Stepwise substitution in a nanobody against the TsaE protein of an Omnitrophica bacterium

The starting design is a nanobody, a single antibody domain that meets its target through three loops, CDR1, CDR2 and CDR3. The target is the tRNA threonylcarbamoyladenosine biosynthesis protein TsaE, which belongs to the machinery that makes a conserved modification of tRNA. Every structure and every outcome described here is a computed estimate, not a measurement, and would need experimental confirmation. Residues are numbered sequentially along each chain.

Target sequence: MPGVTRTSKSEEETMGLAARFARHLKKGDIVALKGELGAGKTVFVKGAASALGIDPDSVNSPTFVIMNHYPGKTALYHFDLYRLEKPQEISSVNFDEYFYGDGICFIEWPERLGGLLPENHWLVELRHKSEDQRDLCISYPSNPRQKFSL

Starting design: QVQLQESGGGLVQAGGSLRLSCAASGGTFSIRIMGWFRQAPGKEREFVAASHLRYGLTYYADSVRGRFTISRDNAKNTVYLEMNSLKPEDTAVYYCAARVKRRSTFLSAENYDFWGQGTQVTVSS

The two are predicted to dock like this:
């Protein structure tokens, strides 16, 4: 099976799942977050941040600033690429400094990166199922047998 | 103003268990995170565990992960630290701390706004 799928019935449950997932993360890991607007990508980052010792209430979407940096034991870099539409806007940011650095990167709207997204990344897909329900699918595309538990 | 009162400390043999309590009063609806720190003689105060009261998320220092459990009773405005498999190196004064302000990390003592007086835990060999 190429990944792990769970249904979440609330933001609190999404945060709990994200926190359990994030305990598997190591320095240099990249987490690509796919989903429609309002699918819970930022809520997922809040939960994951808590597992890294970052107050989930301090985590906000970086849509307008592109990236928020949360220093700590392991730095968390939270990207939201929603507003980067032109190729020159994407190419003007030195993503490699972060993607190949010592922190953990969470990337909302990773589709905007094209070939700049490293092949070795976690993929989290959030799909709207109903008003309060989301399906979360977590996988590692370059190694679909990558083991982890939720 | 938030006030914190710890209880449950004492003397216990290595391998034993203790349960610490921290009761919060005054302005408790503003508390976002409650945590435990400890300080051994001659050492700096170090993080032990924390719980985010609204989300129920918990975090543990590596030295206690798997042995200690933080829990909460929101009706009593109380958090607990259940300490199992205690070791002599767990001997310290344990402090309850509460955080009302938003800050990035909850692992540093400087980012907590209110503190209890501490309760002694002594683990004999």
């Amino acid at each position: 099976m190429p990944g792990v799928t769970r249904t979440s019935k609330s933001e609190e449950e999404t945060m709990g799942l994200a926190a359990r997932f994030a305990r598997h993360l190591k320095k240099g890991d990249i987490v690509a977050l796919k989903g429609e607007l309002g699918a819970g990508k930022t809520v997922f980052v809040k939960g994951a941040a808590s597992a890294l010792g970052i107050d989930p209430d301090s985590v906000n979407s970086p849509t307008f600033v592109i990236m928020n940096h949360y220093p700590g034991k392991t730095a968390l870099y939270h990207f939201d690429l929603y507003r980067l539409e032109k190729p020159q806007e994407i190419s003007s940011v030195n993503f490699d400094e972060y993607f190949y650095g010592d922190g953990i990167c969470f990337i909302e709207w990773p589709e905007r990166l094209g070939g700049l997204l490293p092949e070795n990344h976690w993929l989290v897909e959030l799909r709207h199922k109903s008003e309060d329900q989301r399906d979360l699918c977590i996988s590692y595309p370059s190694n679909p047998r990558q083991k982890f538990s939720l | 103003q938030v006030q914190l009162q710890e209880s449950g400390g004492g003397l216990v043999q290595a391998g034993g268990s203790l349960r610490l309590s921290c009761a919060a009063s005054g302005g408790t609806f503003s508390i976002r995170i409650m945590g435990w720190f400890r300080q051994a003689p001659g050492k700096e105060r170090e993080f032990v565990a924390a719980s985010h009261l609204r989300y129920g998320l918990t975090y543990y220092a590596d030295s206690v992960r798997g042995r200690f459990t933080i829990s909460r009773d929101n009706a009593k405005n109380t958090v607990y630290l259940e300490m199992n498999s205690l070791k002599p190196e767990d001997t310290a004064v344990y402090y309850c701390a509460a955080r009302v302000k938003r800050r990035s990390t909850f692992l540093s003592a400087e980012n907590y706004d209110f503190w209890g007086q501490g309760t002694q835990v002594t683990v004999s060999s």

In the modelled complex, the nanobody sits on a stretch of the target running from S50 to S58, with M15 and R23 alongside. The acidic residues D55 and D57 draw much of the polar contact. In CDR1, binder R32 forms a salt bridge with target D57, and I33 packs against D55. In CDR2, H52 and Y55 hydrogen-bond to D57, L57 lies against M15, S50 and P56, and Y59 covers A51, L52 and G53. In CDR3, R99 pairs with D55, the T105 side chain hydrogen-bonds to the backbone of G53, F106 rests on G53, I54 and D55, and L107 packs on G53. Framework residue R65 lies near R23, a pairing of like charges.

The first candidate carries S to T at position 108, late in CDR3. The serine has no steady contact with the target. S to T at position 108 — call: predicted better. The candidate becomes the best design so far. The threonine does not touch the target either, so the contacts do not explain the gain; the extra methyl group may help the loop hold its shape.

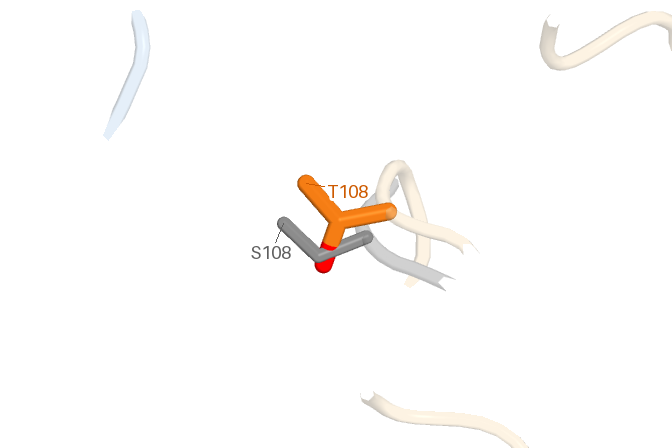
Close-up of S to T at position 108, old side chain in gray and new one in orange; no target residue, which would be blue, is close enough to be drawn. The close-ups each come from a single predicted structure, whose polar contacts are dashed; the text counts only contacts that most of the models share.

The next candidate carries T to A at position 105, in the middle of CDR3, where the threonine side chain hydrogen-bonds to the backbone of target G53. Our model suggests that T to A at position 105 severely hinders recognition of the target, and the substitution is dropped. The model no longer settles on a reliable placement for the binder, so no new contacts can be read. Alanine has no hydroxyl group and cannot make the threonine's hydrogen bond, which probably matters here.

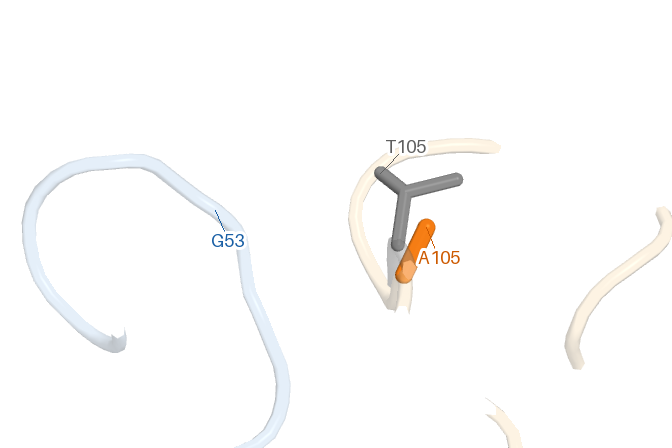
Close-up of T to A at position 105, with target residue G53.

Three neighbouring CDR3 substitutions come together in the next candidate: R to K at position 102, R to K at position 103 and S to D at position 104. R102 hydrogen-bonds to the backbone of D57 and packs on D57 and S58, R103 only grazes D55 and S58, and S104 shares a backbone-to-backbone hydrogen bond with D55. Entry — the three substitutions, binder against the target: a predicted improvement on the best design so far, and all three are kept. K102 still packs on D57, K103 has no steady contact, D104 makes only slight contact with D55, and binder H52 now also packs on D57. Fewer contacts accompany a better prediction, and this candidate cannot say which substitution is responsible.

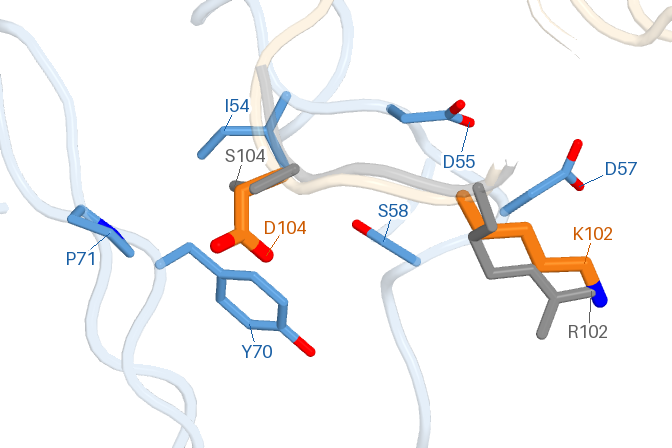
Close-up of S to D at position 104 and R to K at position 102, with target residues I54, D55, D57, S58, Y70 and P71.

The following candidate carries D to L at position 104, where the aspartate lies lightly against D55. From what the model says, D to L at position 104 likely diminishes binding, and the aspartate stays. The leucine packs on target Y70 and P71, and the backbone hydrogen bond to D55 returns, while H52 loses its packing on D57. The added contacts evidently do not pay; a greasy side chain may suit this polar edge of the interface poorly.

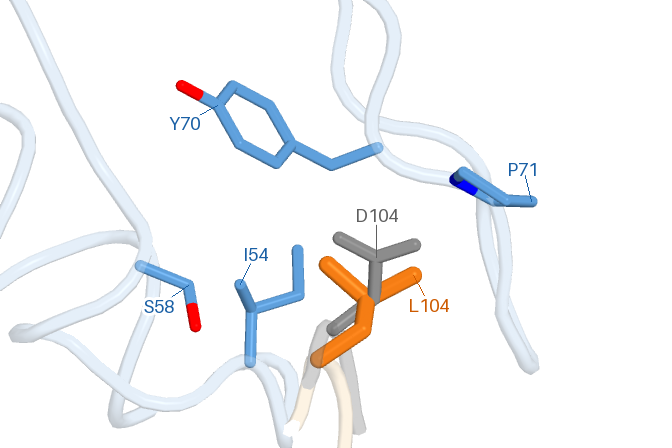
Close-up of D to L at position 104, with target residues I54, S58, Y70 and P71.

Attention moves to CDR2 with Y to R at position 59. In the best design so far, this tyrosine packs on target A51. Variant Y to R at position 59 on the binder; predicted affinity decreased relative to the best design so far, so the tyrosine is retained. The arginine side chain packs on A51 and hydrogen-bonds to its backbone, but H52 again loses its packing on D57. A long, charged side chain is perhaps costly to settle against the uncharged surface here.

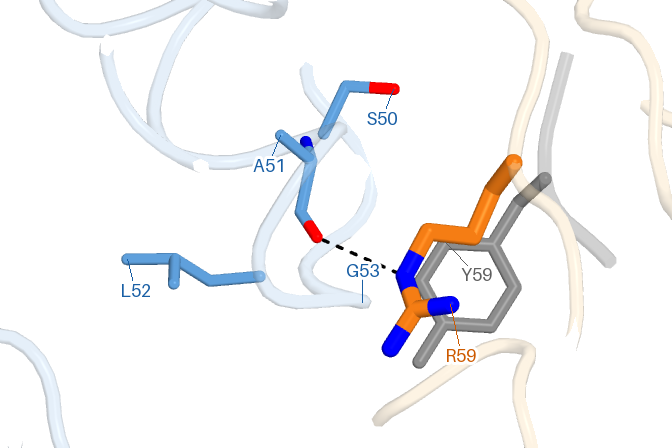
Close-up of Y to R at position 59, with target residues S50, A51, L52 and G53.

Another candidate returns to position 104 with D to S, replacing the aspartate that just reaches D55 with the serine of the starting design. D to S at position 104 seems to leave affinity intact, by the model's estimate, and the best design so far keeps its aspartate. The serine regains the backbone-to-backbone hydrogen bond with D55, with no predicted benefit. Both side chains are small and polar, which may be what matters at this spot.

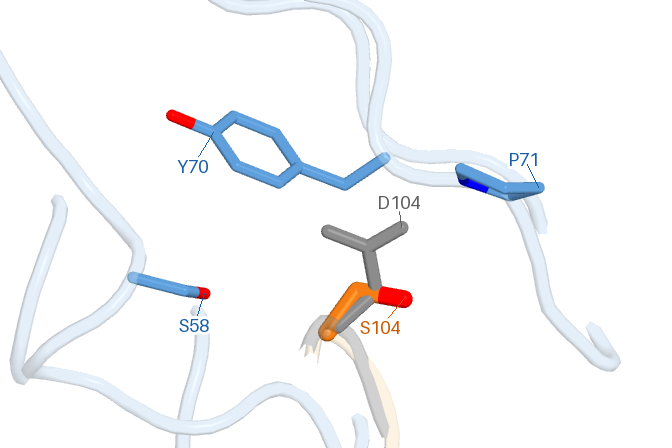
Close-up of D to S at position 104, with target residues S58, Y70 and P71.

Position 59 is taken up again with Y to N, the tyrosine still packing on A51. Y to N at position 59 — call: predicted better. The asparagine is carried forward. Its side chain hydrogen-bonds to the backbone of both S50 and A51, replacing aromatic packing with polar contact. Asparagine is compact as well as polar, and probably fits here without the bulk of tyrosine or the charge of arginine.

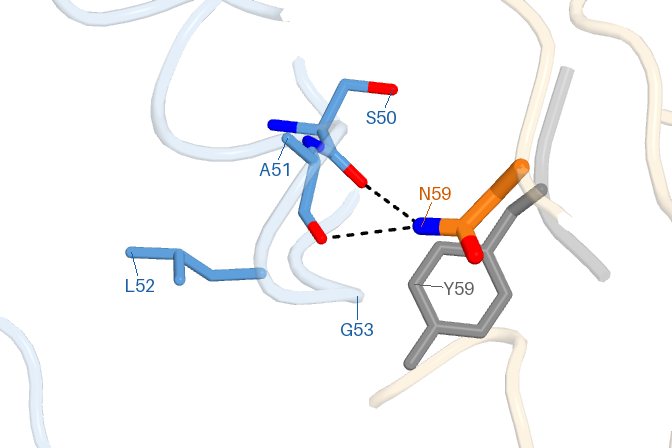
Close-up of Y to N at position 59, with target residues S50, A51, L52 and G53.

The next candidate carries K to R at position 103, where the lysine has no steady contact with the target. Our model suggests that K to R at position 103 hinders recognition of the target, and the lysine remains. The arginine's backbone gains a hydrogen bond to S58, yet the prediction falls. Charge is unchanged, so the larger arginine head group may be the problem, though the contacts do not show how.

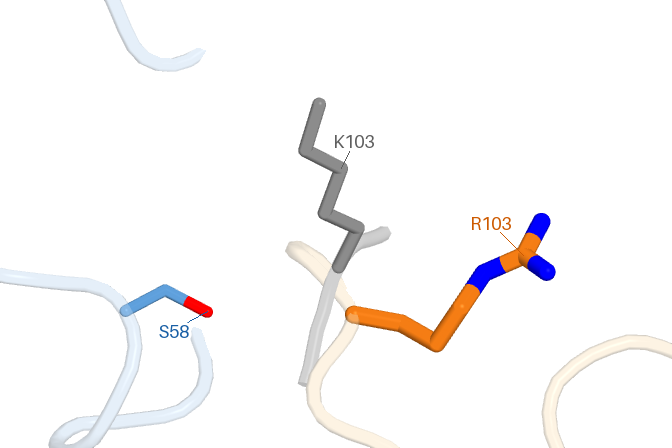
Close-up of K to R at position 103, with target residue S58.

In CDR1, a candidate carries M to V at position 34, a residue without steady target contact. Entry — M to V at position 34, binder against the target: a predicted step back from the best design so far, which keeps its methionine. Valine does not reach the target either, although Y55 now packs on D57 and the backbones of K103 and D104 hydrogen-bond to S58 and D55. Since these gains do not bring a better prediction, the cause may lie within the binder, where valine fills less space than methionine.

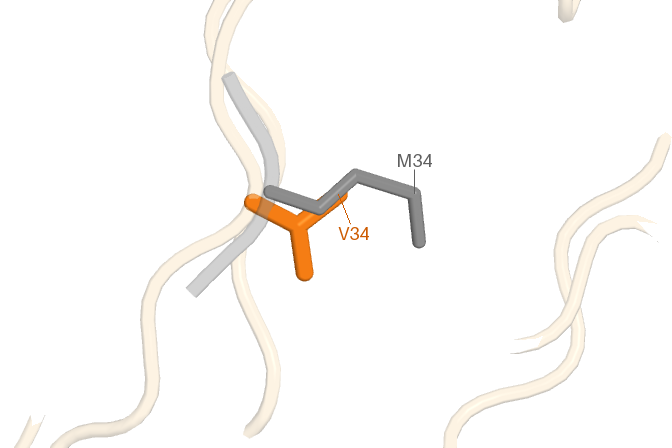
Close-up of M to V at position 34; no target residue is close enough to be drawn.

Back in CDR3, K to R at position 101 alters a lysine that makes only slight contact with D55. From what the model says, K to R at position 101 likely has no effect on binding, and the lysine is left in place. The arginine brushes D55 in the same way. Around it, I33 packs on D55, H52 hydrogen-bonds to D55 and Y55 packs on D57, while L57 loses P56 and R99 loses its salt bridge with D55. The two residues share a positive charge, which fits the unchanged prediction.

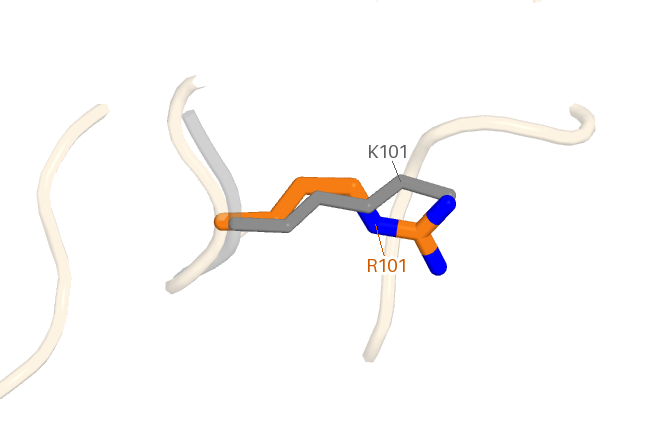
Close-up of K to R at position 101; no target residue is close enough to be drawn.

A further candidate carries N to F at position 59, where the asparagine side chain hydrogen-bonds to the backbone of S50 and A51. Variant N to F at position 59 on the binder; predicted affinity decreased relative to the best design so far, so the asparagine stays. The phenylalanine packs on A51 but cannot form the side-chain hydrogen bonds, a likely reason for the loss.

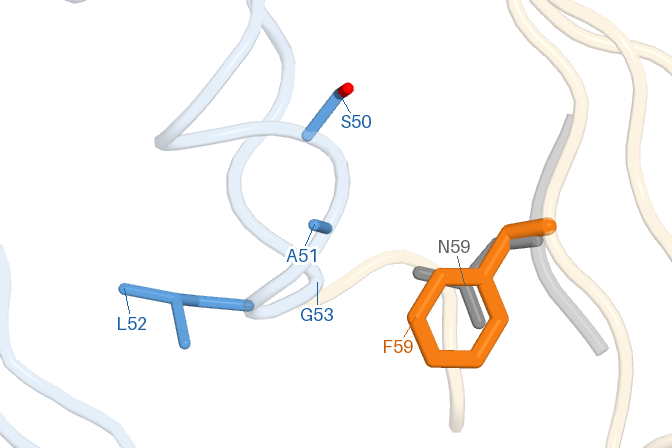
Close-up of N to F at position 59, with target residues S50, A51, L52 and G53.

The next candidate combines F to S at position 29 in CDR1, N to Y at position 59 and R to Q at position 99. F29 has no steady target contact, N59 bonds to the backbone of S50 and A51, and R99 forms a salt bridge with D55. Together, the three substitutions seem to diminish predicted affinity greatly, and none is kept. S29 makes no steady contact, Y59 packs on A51 and Q99 barely meets D55, even as Y55, K102 and K103 gain contacts with D57 or S58. Restoring the tyrosine at position 59 probably costs something, since replacing it helped earlier, but the rest of the loss cannot be assigned.

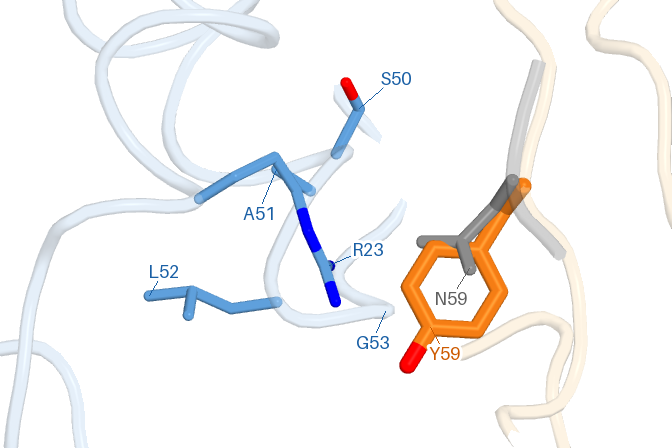
Close-up of N to Y at position 59, with target residues R23, S50, A51, L52 and G53.

L to F at position 107 alters a CDR3 leucine that packs on G53. L to F at position 107 — call: predicted much worse. The leucine is retained. The phenylalanine still packs on G53, and R99, K103 and D104 gain contacts with D55 or S58, but Y55 loses both its packing on P56 and its hydrogen bond to D57. The larger aromatic ring may be too bulky for this close approach to the target.

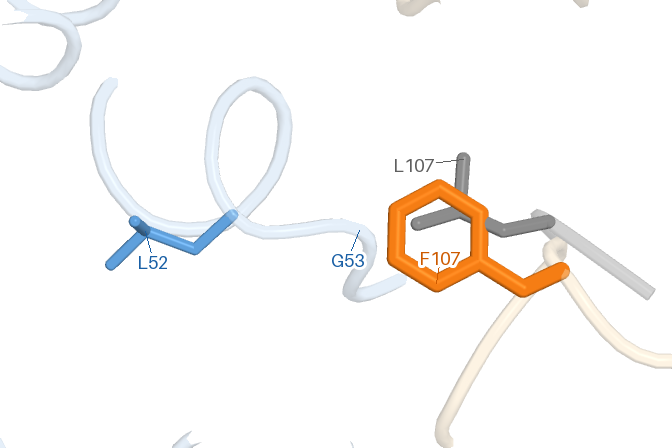
Close-up of L to F at position 107, with target residues L52 and G53.

Beside it, F to H at position 106 replaces a phenylalanine that packs on S50, G53, I54 and D55 and shares a backbone-to-backbone hydrogen bond with G53. Our model suggests that F to H at position 106 severely hinders recognition of the target, and the phenylalanine stays. The histidine turns up against P71, packing on it and hydrogen-bonding to its backbone. T105 exchanges its bond to G53 for contacts with D55, S58 and Y70, and N59 loses its bond to A51. Histidine is aromatic but more polar, and probably a poor substitute for phenylalanine's greasy surface.

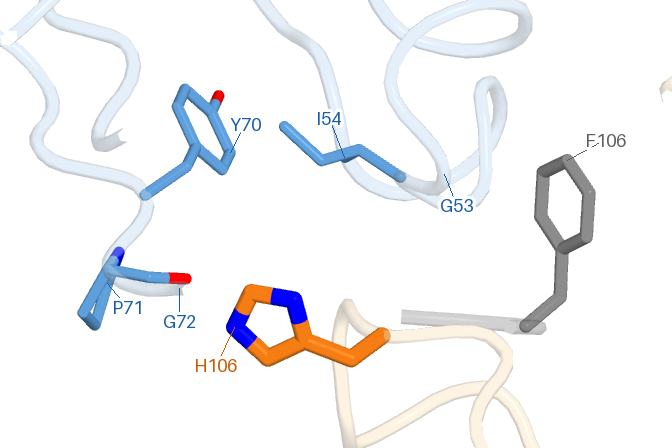
Close-up of F to H at position 106, the old binder laid onto the new arrangement, with target residues G53, I54, Y70, P71 and G72.

Another candidate carries R to L at position 99, at the start of CDR3, where the arginine forms a salt bridge with D55. Entry — R to L at position 99, binder against the target: a predicted improvement on the best design so far, and the leucine is adopted. It barely meets D55, but the backbones of K103 and D104 now hydrogen-bond to D55, and that of K103 also to S58. Y55 loses its packing on P56, and F106 its packing on D55. The salt bridge appears dispensable, perhaps because holding a charged arginine in place costs as much as the pairing returns.

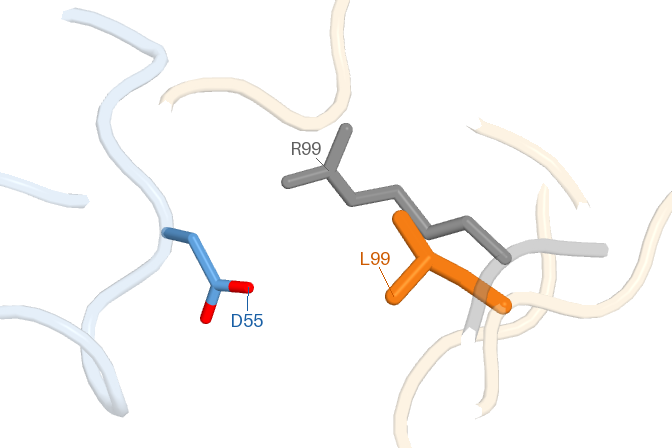
Close-up of R to L at position 99, with target residue D55.

This last candidate is the best overall, and is predicted to be far better than the starting design. It carries N59, L99, K102, K103, D104 and T108.

Final design: QVQLQESGGGLVQAGGSLRLSCAASGGTFSIRIMGWFRQAPGKEREFVAASHLRYGLTNYADSVRGRFTISRDNAKNTVYLEMNSLKPEDTAVYYCAALVKKKDTFLTAENYDFWGQGTQVTVSS

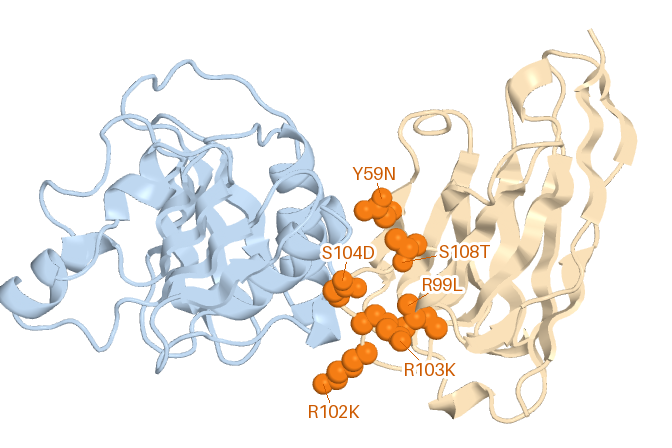
The whole final complex, target in pale blue and binder in pale orange, with the side chains that differ from the starting design as orange spheres.

The predictions favor a binder that fits closely around target G53 and keeps polar contact with D55 and D57. The CDR3 tip is the least tolerant region tested. Position 105 needs a side chain that can hydrogen-bond to the backbone of G53, as threonine does; position 106 wants a large, greasy phenylalanine rather than a polar ring; and position 107 favors leucine over a bulkier aromatic. At position 59, beside S50 and A51, a compact polar asparagine is preferred to arginine or phenylalanine, and to the original tyrosine.

Around D55 and S58, small polar residues serve at position 104, where leucine does not. Lysine is favored over arginine at position 103, while either serves at position 101. The value of lysine at position 102 was never separated from its neighbours. Leucine is favored over arginine at position 99, so a salt bridge to D55 is not essential; glutamine there was tried only alongside other changes. Away from the target, the predictions favor methionine at position 34 and threonine at position 108, for reasons the contacts do not reveal. R32, H52, Y55 and L57 hold D57, M15 and P56 in the final model, but no substitution tested them directly. What to avoid is extra bulk or grease at the polar edge, loss of the bond to G53, and the assumption that more contacts mean tighter binding: several candidates gained contacts and were still predicted to be worse.